The binder, a nanobody, covers a mostly helical surface of a bacterial cyclic nucleotide-binding domain-containing protein, along with some adjoining strands. Every structure and outcome here is a prediction model's view of the interface, and none is a laboratory measurement.

Target: MVELADDKYAKYEKYRPLVESIELFDGIEFKNCIKIMAMALQSKIMTGDVIFRKGDAGREMYVVLKGRVQIVDEDVRGDRTLAVLGEGETFGEMAFFERKERSAKAVAMDNCILLALDEDRIQRLLTKSVAVRLLFNLSRMLSRRLRDTNLLLARAKEH

Starting nanobody: QVQLVESGGGLVQAGGSLRLSCTASGRSFSDDDMAWFRQAPGKEREFLATVIEILRKNYYMDSVKGRFTISRDKGKNTVYLQMDSLKPEDTAVYYCTANNILNFDEEYWGQGTQVTVSS

Predicted complex (target, then binder):
Amino acid sequence: MVELADDKYAKYEKYRPLVESIELFDGIEFKNCIKIMAMALQSKIMTGDVIFRKGDAGREMYVVLKGRVQIVDEDVRGDRTLAVLGEGETFGEMAFFERKERSAKAVAMDNCILLALDEDRIQRLLTKSVAVRLLFNLSRMLSRRLRDTNLLLARAKEH
Amino acid sequence: QVQLVESGGGLVQAGGSLRLSCTASGRSFSDDDMAWFRQAPGKEREFLATVIEILRKNYYMDSVKGRFTISRDKGKNTVYLQMDSLKPEDTAVYYCTANNILNFDEEYWGQGTQVTVSS
């Protein structure tokens, strides 16, 4: 076999468009994105499967690589959809940040591929610059979701 | 017993065309991200083109964009590289690869097929 170059990250160039589609990774160097992907757990979740329930202890943050995930507020009088998240979007960040149990149920609406990120795995890769960009990206996403929630609340007050 | 077998290489004059094939066996590769790389003598292996199944998108390096076209036939478990307007600098061993995002670090490589473009 021909002697190969030692650049471990050149072979991952094929995934550049995927990495660029992930909102959480915006502004993070490709090399660091690949390191995060390699340390994360990838999983296939079938339509209708529950990813986690309200009250569960797990703290992973998830990125939707394929499919749609429904975030549901479980209530004794009936479940309410809080959000539907698509490809490139992140969920589960509240339990991750707050180090608390899950605040809602997450259910796959399609066959999904998810990237699971836990604090212990991510901490091995966090430089100051990566941490700052992740926090900024998460803050931006939370800001957008708050705006969307405010719009839904305004519509719910209309008859 | 997963195998990738490239074919379709050979000698062609500059300006000509070749179509490479890569047939996978041992399992279905319909959900895999299939890609083509090449390696010229004394150079590093170079990524060329891929089908990214999760994005349903083809992606090409600038050096081959517009000249090379990747496609696949999932029923035949085969990926193709149509190479047009070939240049002597395209002379290399061409490799097919496959991996799945669910096993990000695990990948499969073919043995390679030689493409030689004469001036």

Numbering is sequential along each chain, rather than by an antibody scheme. The parent is the best design so far, initially the starting nanobody.

The first variant pairs N100Y with L102P in the binder's CDR3. N100 grazes target Y15, and L102 rests against target Q42, S43 and K44. Computationally, this binder compares very unfavorably with the parent. No reliable pose emerges. Either the added ring or proline's backbone constraint could disturb the loop, and the pair does not separate them.

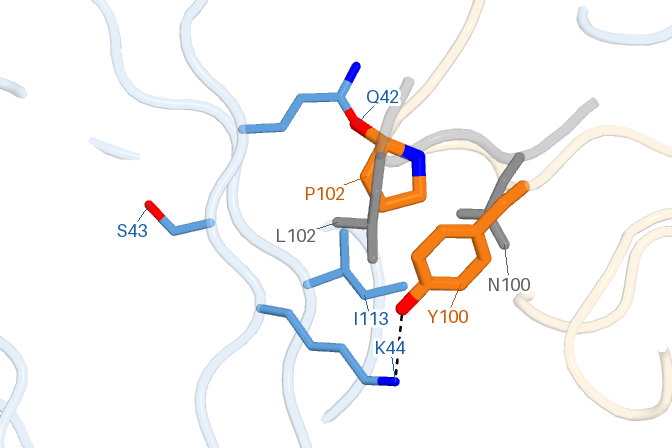
L102P and N100Y near target Q42, S43, K44 and I113, with old side chains gray, new ones orange and target residues blue. Here and below, any dashes link polar atoms that lie close in one sampled model; the discussion ignores those that don't recur across predictions.

D31E lengthens a CDR1 aspartate that has no stable contact with the target. After this mutation, predicted affinity is about level with the parent's. The glutamate finds no steady partner either, consistent with a position outside the interface.

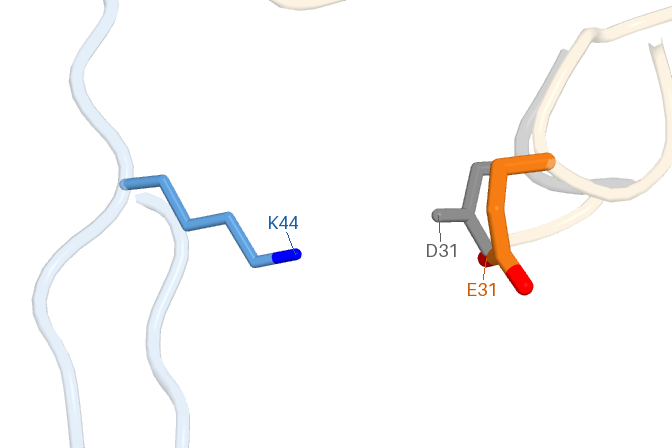
D31E, shown with target K44.

N99S is combined with L102P. Binder N99 hydrogen-bonds to target K14 and Y15, while L102 lies on the Q42–K44 strand. In simulations, the variant is predicted to bind less favorably than the parent. S99 only brushes K14 and Y15, and P102 only brushes M37, Q42 and L65. Binder D33 loses Y15, and binder E107 gives up packing on K11 while gaining a salt bridge to K14. The interface seems to shift, with proline a suspect because both of its variants suffer.

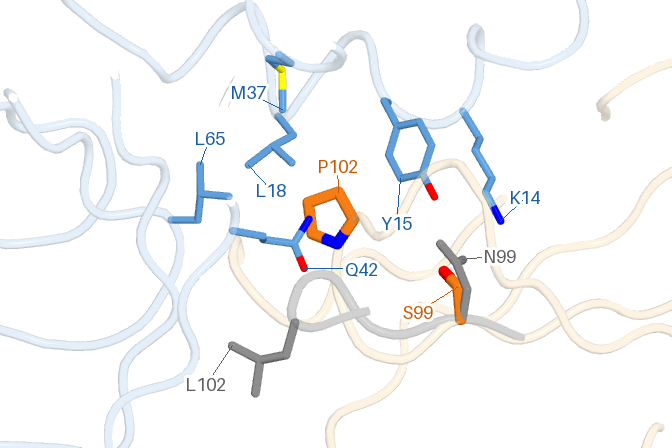
L102P and N99S with target K14, Y15, L18, M37, Q42 and L65, the old binder laid onto the new pose.

K57F replaces a CDR2 lysine that makes glancing contact with target P17. The mutation likely disfavors complex formation strongly. The model cannot place the binder with confidence, and the lysine's marginal contact does not explain so large an effect.

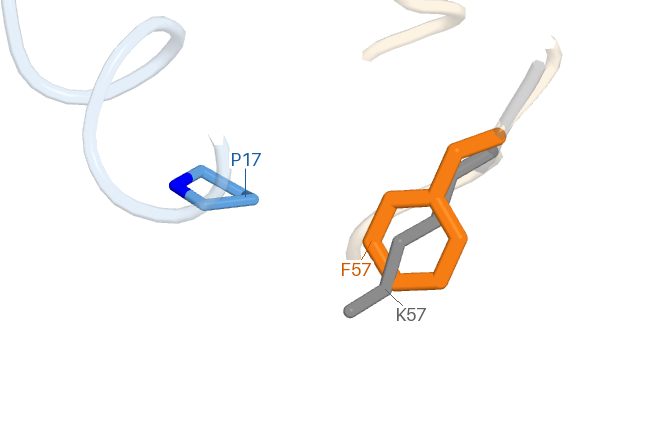
K57F beside target P17.

D105S removes a charge from CDR3, where the aspartate lightly touches target Y12 and A38. Computationally, this binder performs comparably to the parent. The serine just reaches K11 and Y12, suggesting that the carboxylate contributes little here.

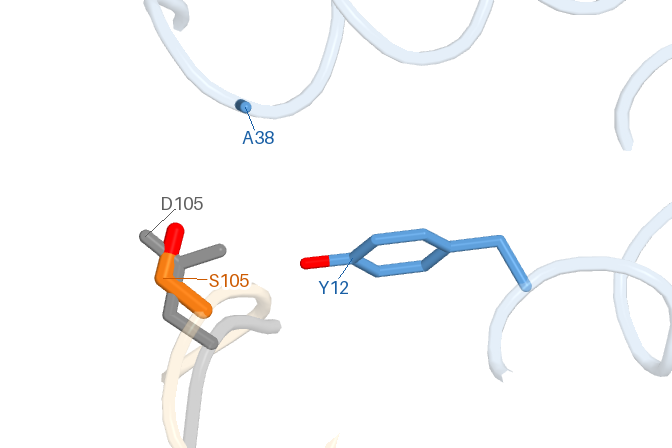
D105S with target Y12 and A38.

L102D puts an acid in place of the binder leucine lying along target Q42, S43 and K44. Predicted affinity falls far below the parent's, and no dependable pose remains. Although K44 offers an opposite charge, a short carboxylate probably cannot replace leucine's nonpolar packing and is costly to strip of water.

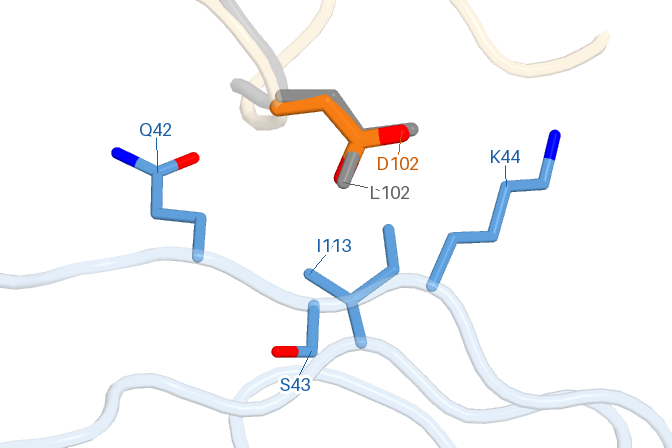
L102D with target Q42, S43, K44 and I113.

N99S and E107D shorten two CDR3 side chains. N99 hydrogen-bonds to target K14 and Y15, and E107 lies against target K11, forming a salt bridge. In the modelled complex, the variant is expected to bind more favorably than the parent, so both mutations are carried forward. S99 keeps the hydrogen bonds, while D107 hardly reaches K11. These contacts do not explain the gain, and neither mutation can be credited alone. Serine is evidently workable at 99, which adds to the suspicion of proline at 102.

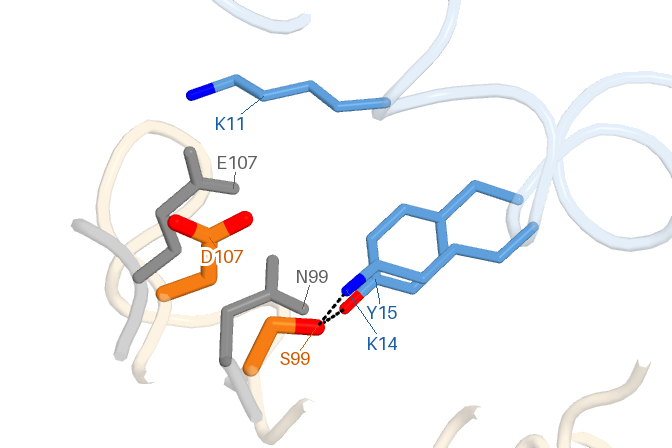
N99S and E107D with target K11, K14 and Y15.

Y59D replaces a CDR2 tyrosine that leans on target R16 and P17. This likely disfavors complex formation relative to the new parent. The aspartate retains only P17. The ring's breadth and reach appear more useful than a negative charge near the arginine.

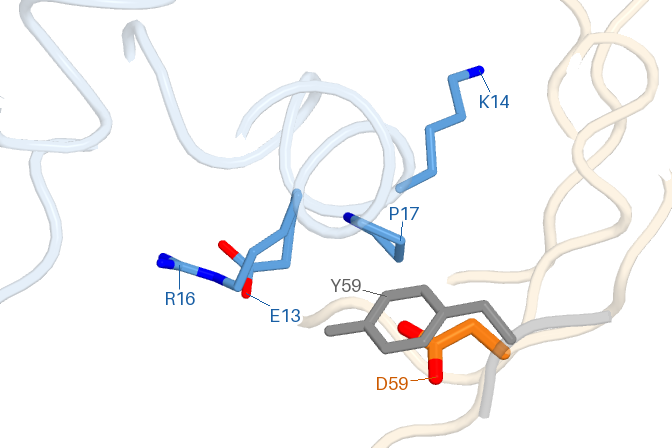
Y59D with target E13, K14, R16 and P17.

F104T changes the CDR3 phenylalanine that sits among target Y12, Y15, I34, M37 and A38. Computationally, this binder fares far worse than the parent and has no trustworthy pose. A small, partly polar threonine would probably leave much of this hydrophobic pocket empty.

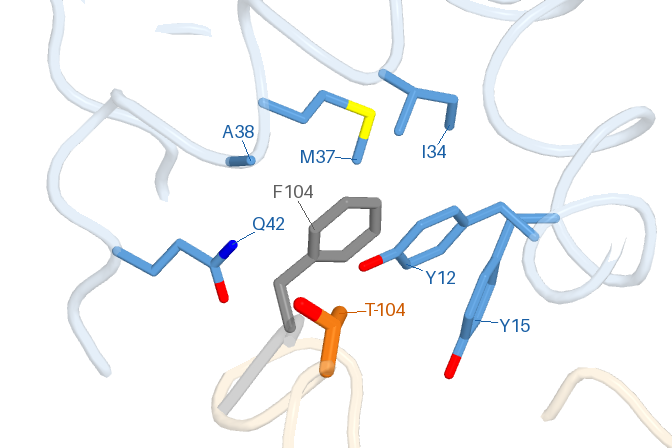
F104T with target Y12, Y15, I34, M37, A38 and Q42.

L55F enlarges a CDR2 leucine that contacts target P17 and L18. After the mutation, predicted affinity shows a large loss against the parent. The complex no longer settles into a credible pose. Both side chains are hydrophobic, so the ring's size or rigid shape is the likelier problem.

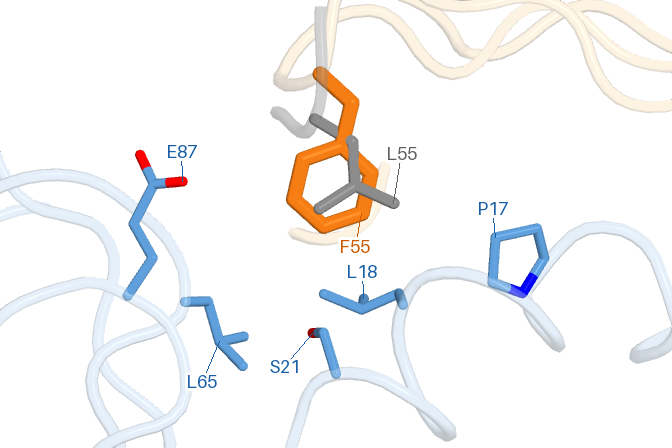
L55F with target P17, L18, S21, L65 and E87.

I54E is paired with F104I. Binder I54, in CDR2, covers target L18, L65, K66 and I113, and F104 fills the pocket between target Y12 and M37. In simulations, the variant's computed binding is less favorable than the parent's. E54 keeps only I113, and I104 holds Y12, Y15 and M37 but misses I34 and A38. Binder I52 and L55 also leave P17, and L102 leaves Q42. Thinner packing at either mutated site could be responsible.

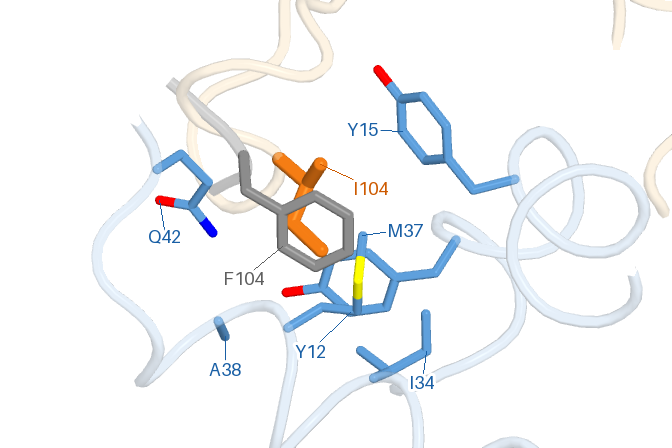
F104I with target Y12, Y15, I34, M37, A38 and Q42.

I54T changes that CDR2 isoleucine alone, at its seat on target L18, L65, K66 and I113. The mutation likely disfavors complex formation. Threonine keeps only I113. Binder I101 picks up L65, but binder D105 loses a hydrogen bond to Y12 that it makes in the current parent. As with glutamate, a more polar side chain seems to cover this largely nonpolar patch poorly.

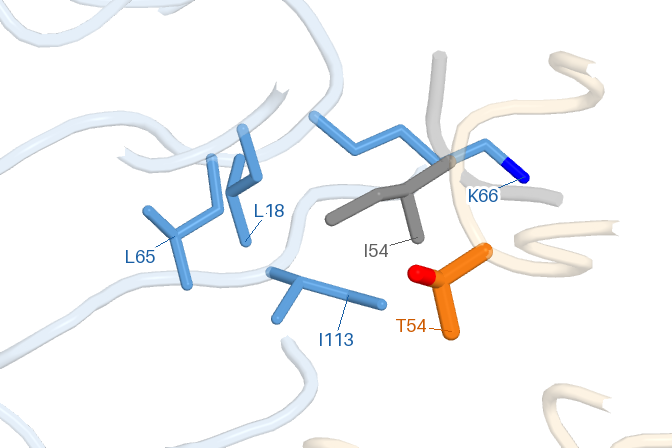
I54T with target L18, L65, K66 and I113.

I54V and F104Y trim a carbon from the binder residue on target L18 and add a hydroxyl to the ring beside target I34, M37 and A38. Computationally, this binder compares very unfavorably with the parent, and its pose is unresolved. The hydroxyl may crowd the pocket or be buried without a partner, though the smaller valine could also contribute.

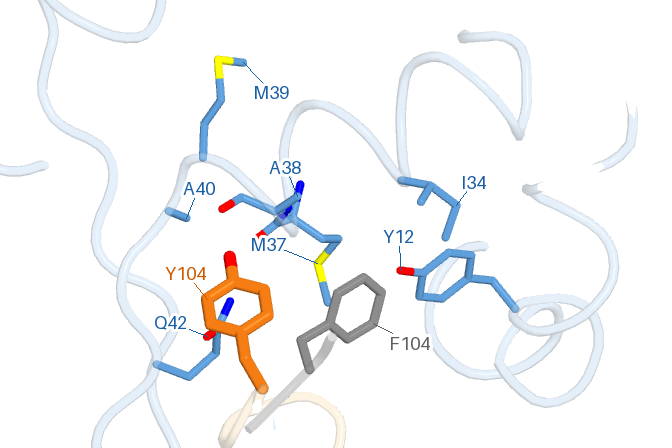
F104Y with target Y12, I34, M37, A38, M39, A40 and Q42, the variant laid onto the earlier design's pose.

L102I moves the branch point of the binder side chain on target Q42, S43 and K44. Predicted affinity is on a par with the parent's, so leucine stays. Isoleucine preserves those contacts and adds I113. Together with the aspartate and proline variants, this suggests a need for an aliphatic side chain of roughly leucine's size.

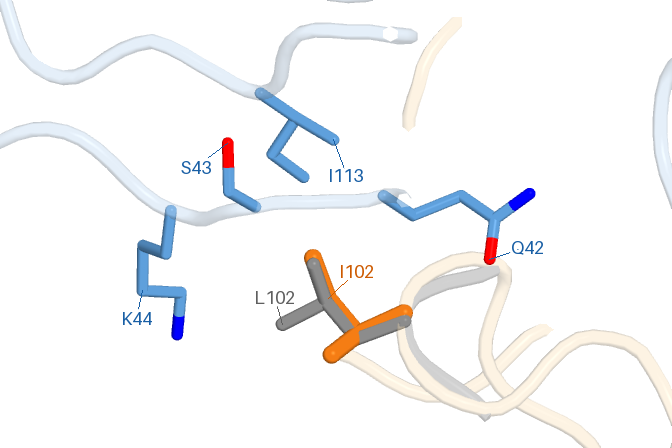
L102I with target Q42, S43, K44 and I113.

D105G removes the side chain of a CDR3 residue that now hydrogen-bonds to target Y12 and makes a backbone hydrogen bond with target K11. In simulations, the variant is predicted to bind more favorably, and it becomes the parent. Glycine only skims K11 and Y12, but binder D107 gains a salt bridge to K14 and framework M61 settles against E13. Serine brought no gain in the earlier background, so glycine's backbone freedom may matter more than removal of the charge.

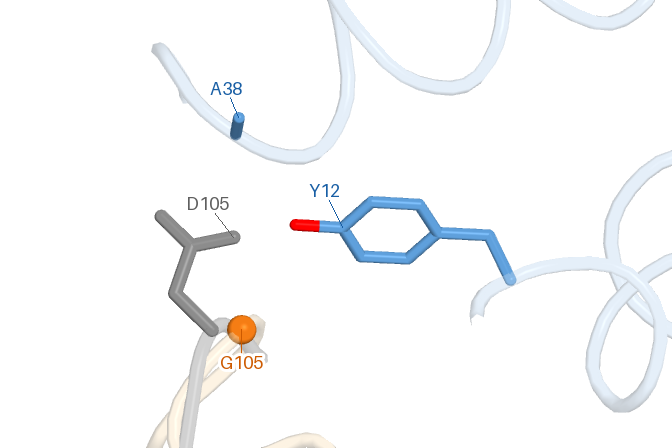
D105G with target Y12 and A38.

I52L reshapes a CDR2 residue that rests on target P17. This likely favors complex formation over the parent, and the mutation is kept. Leucine reaches Y15 as well as P17, although binder I54 lets go of L65 and K66. Branching farther from the backbone may give a closer fit against the helix.

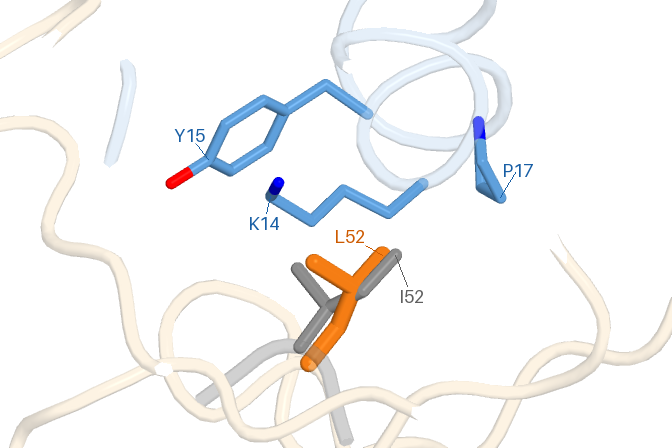
I52L with target K14, Y15 and P17.

The best design overall carries I52L, N99S, D105G and E107D. It has a confidently modelled interface and is predicted to bind far more favorably than the starting nanobody.

Final nanobody: QVQLVESGGGLVQAGGSLRLSCTASGRSFSDDDMAWFRQAPGKEREFLATVLEILRKNYYMDSVKGRFTISRDKGKNTVYLQMDSLKPEDTAVYYCTASNILNFGEDYWGQGTQVTVSS

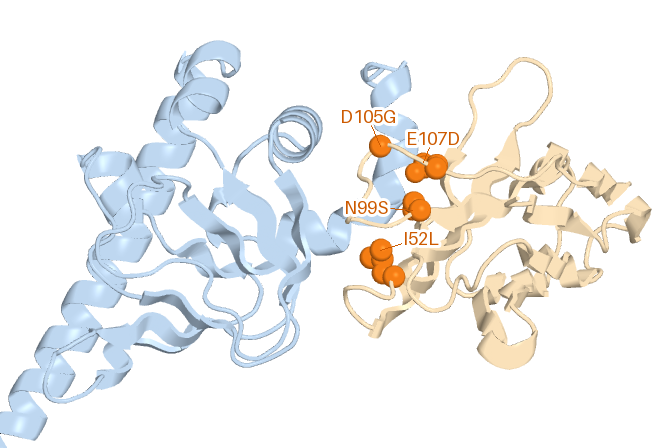
The whole final complex, with the target pale blue, the binder pale orange and side chains that differ from the start as orange spheres.

The predictions favor a binder built around target Y15 and the nonpolar surface beside it. Binder position 104 does best as phenylalanine, filling the pocket of Y12, Y15, I34, M37 and A38, and position 102 as leucine or isoleucine along Q42–K44. In CDR2, the preferred set is leucine at 52 against Y15 and P17, isoleucine at 54 on L18, leucine at 55 on P17 and L18, and tyrosine at 59 across K14, R16 and P17. Binder I101 and framework F37, F47 and M61 add packing, though they were never varied.

Around this core, the final model has binder D33 and S99 hydrogen-bonding to Y15, a flexible G105 making a backbone hydrogen bond with K11, and D107 pairing with K14. The predictions argue against small polar or acidic replacements at 54, 59, 102 and 104, even beside a target lysine or arginine, and against phenylalanine at 55 or 57. Proline at 102 and tyrosine at 100 or 104 also look risky, although each appears only alongside another mutation.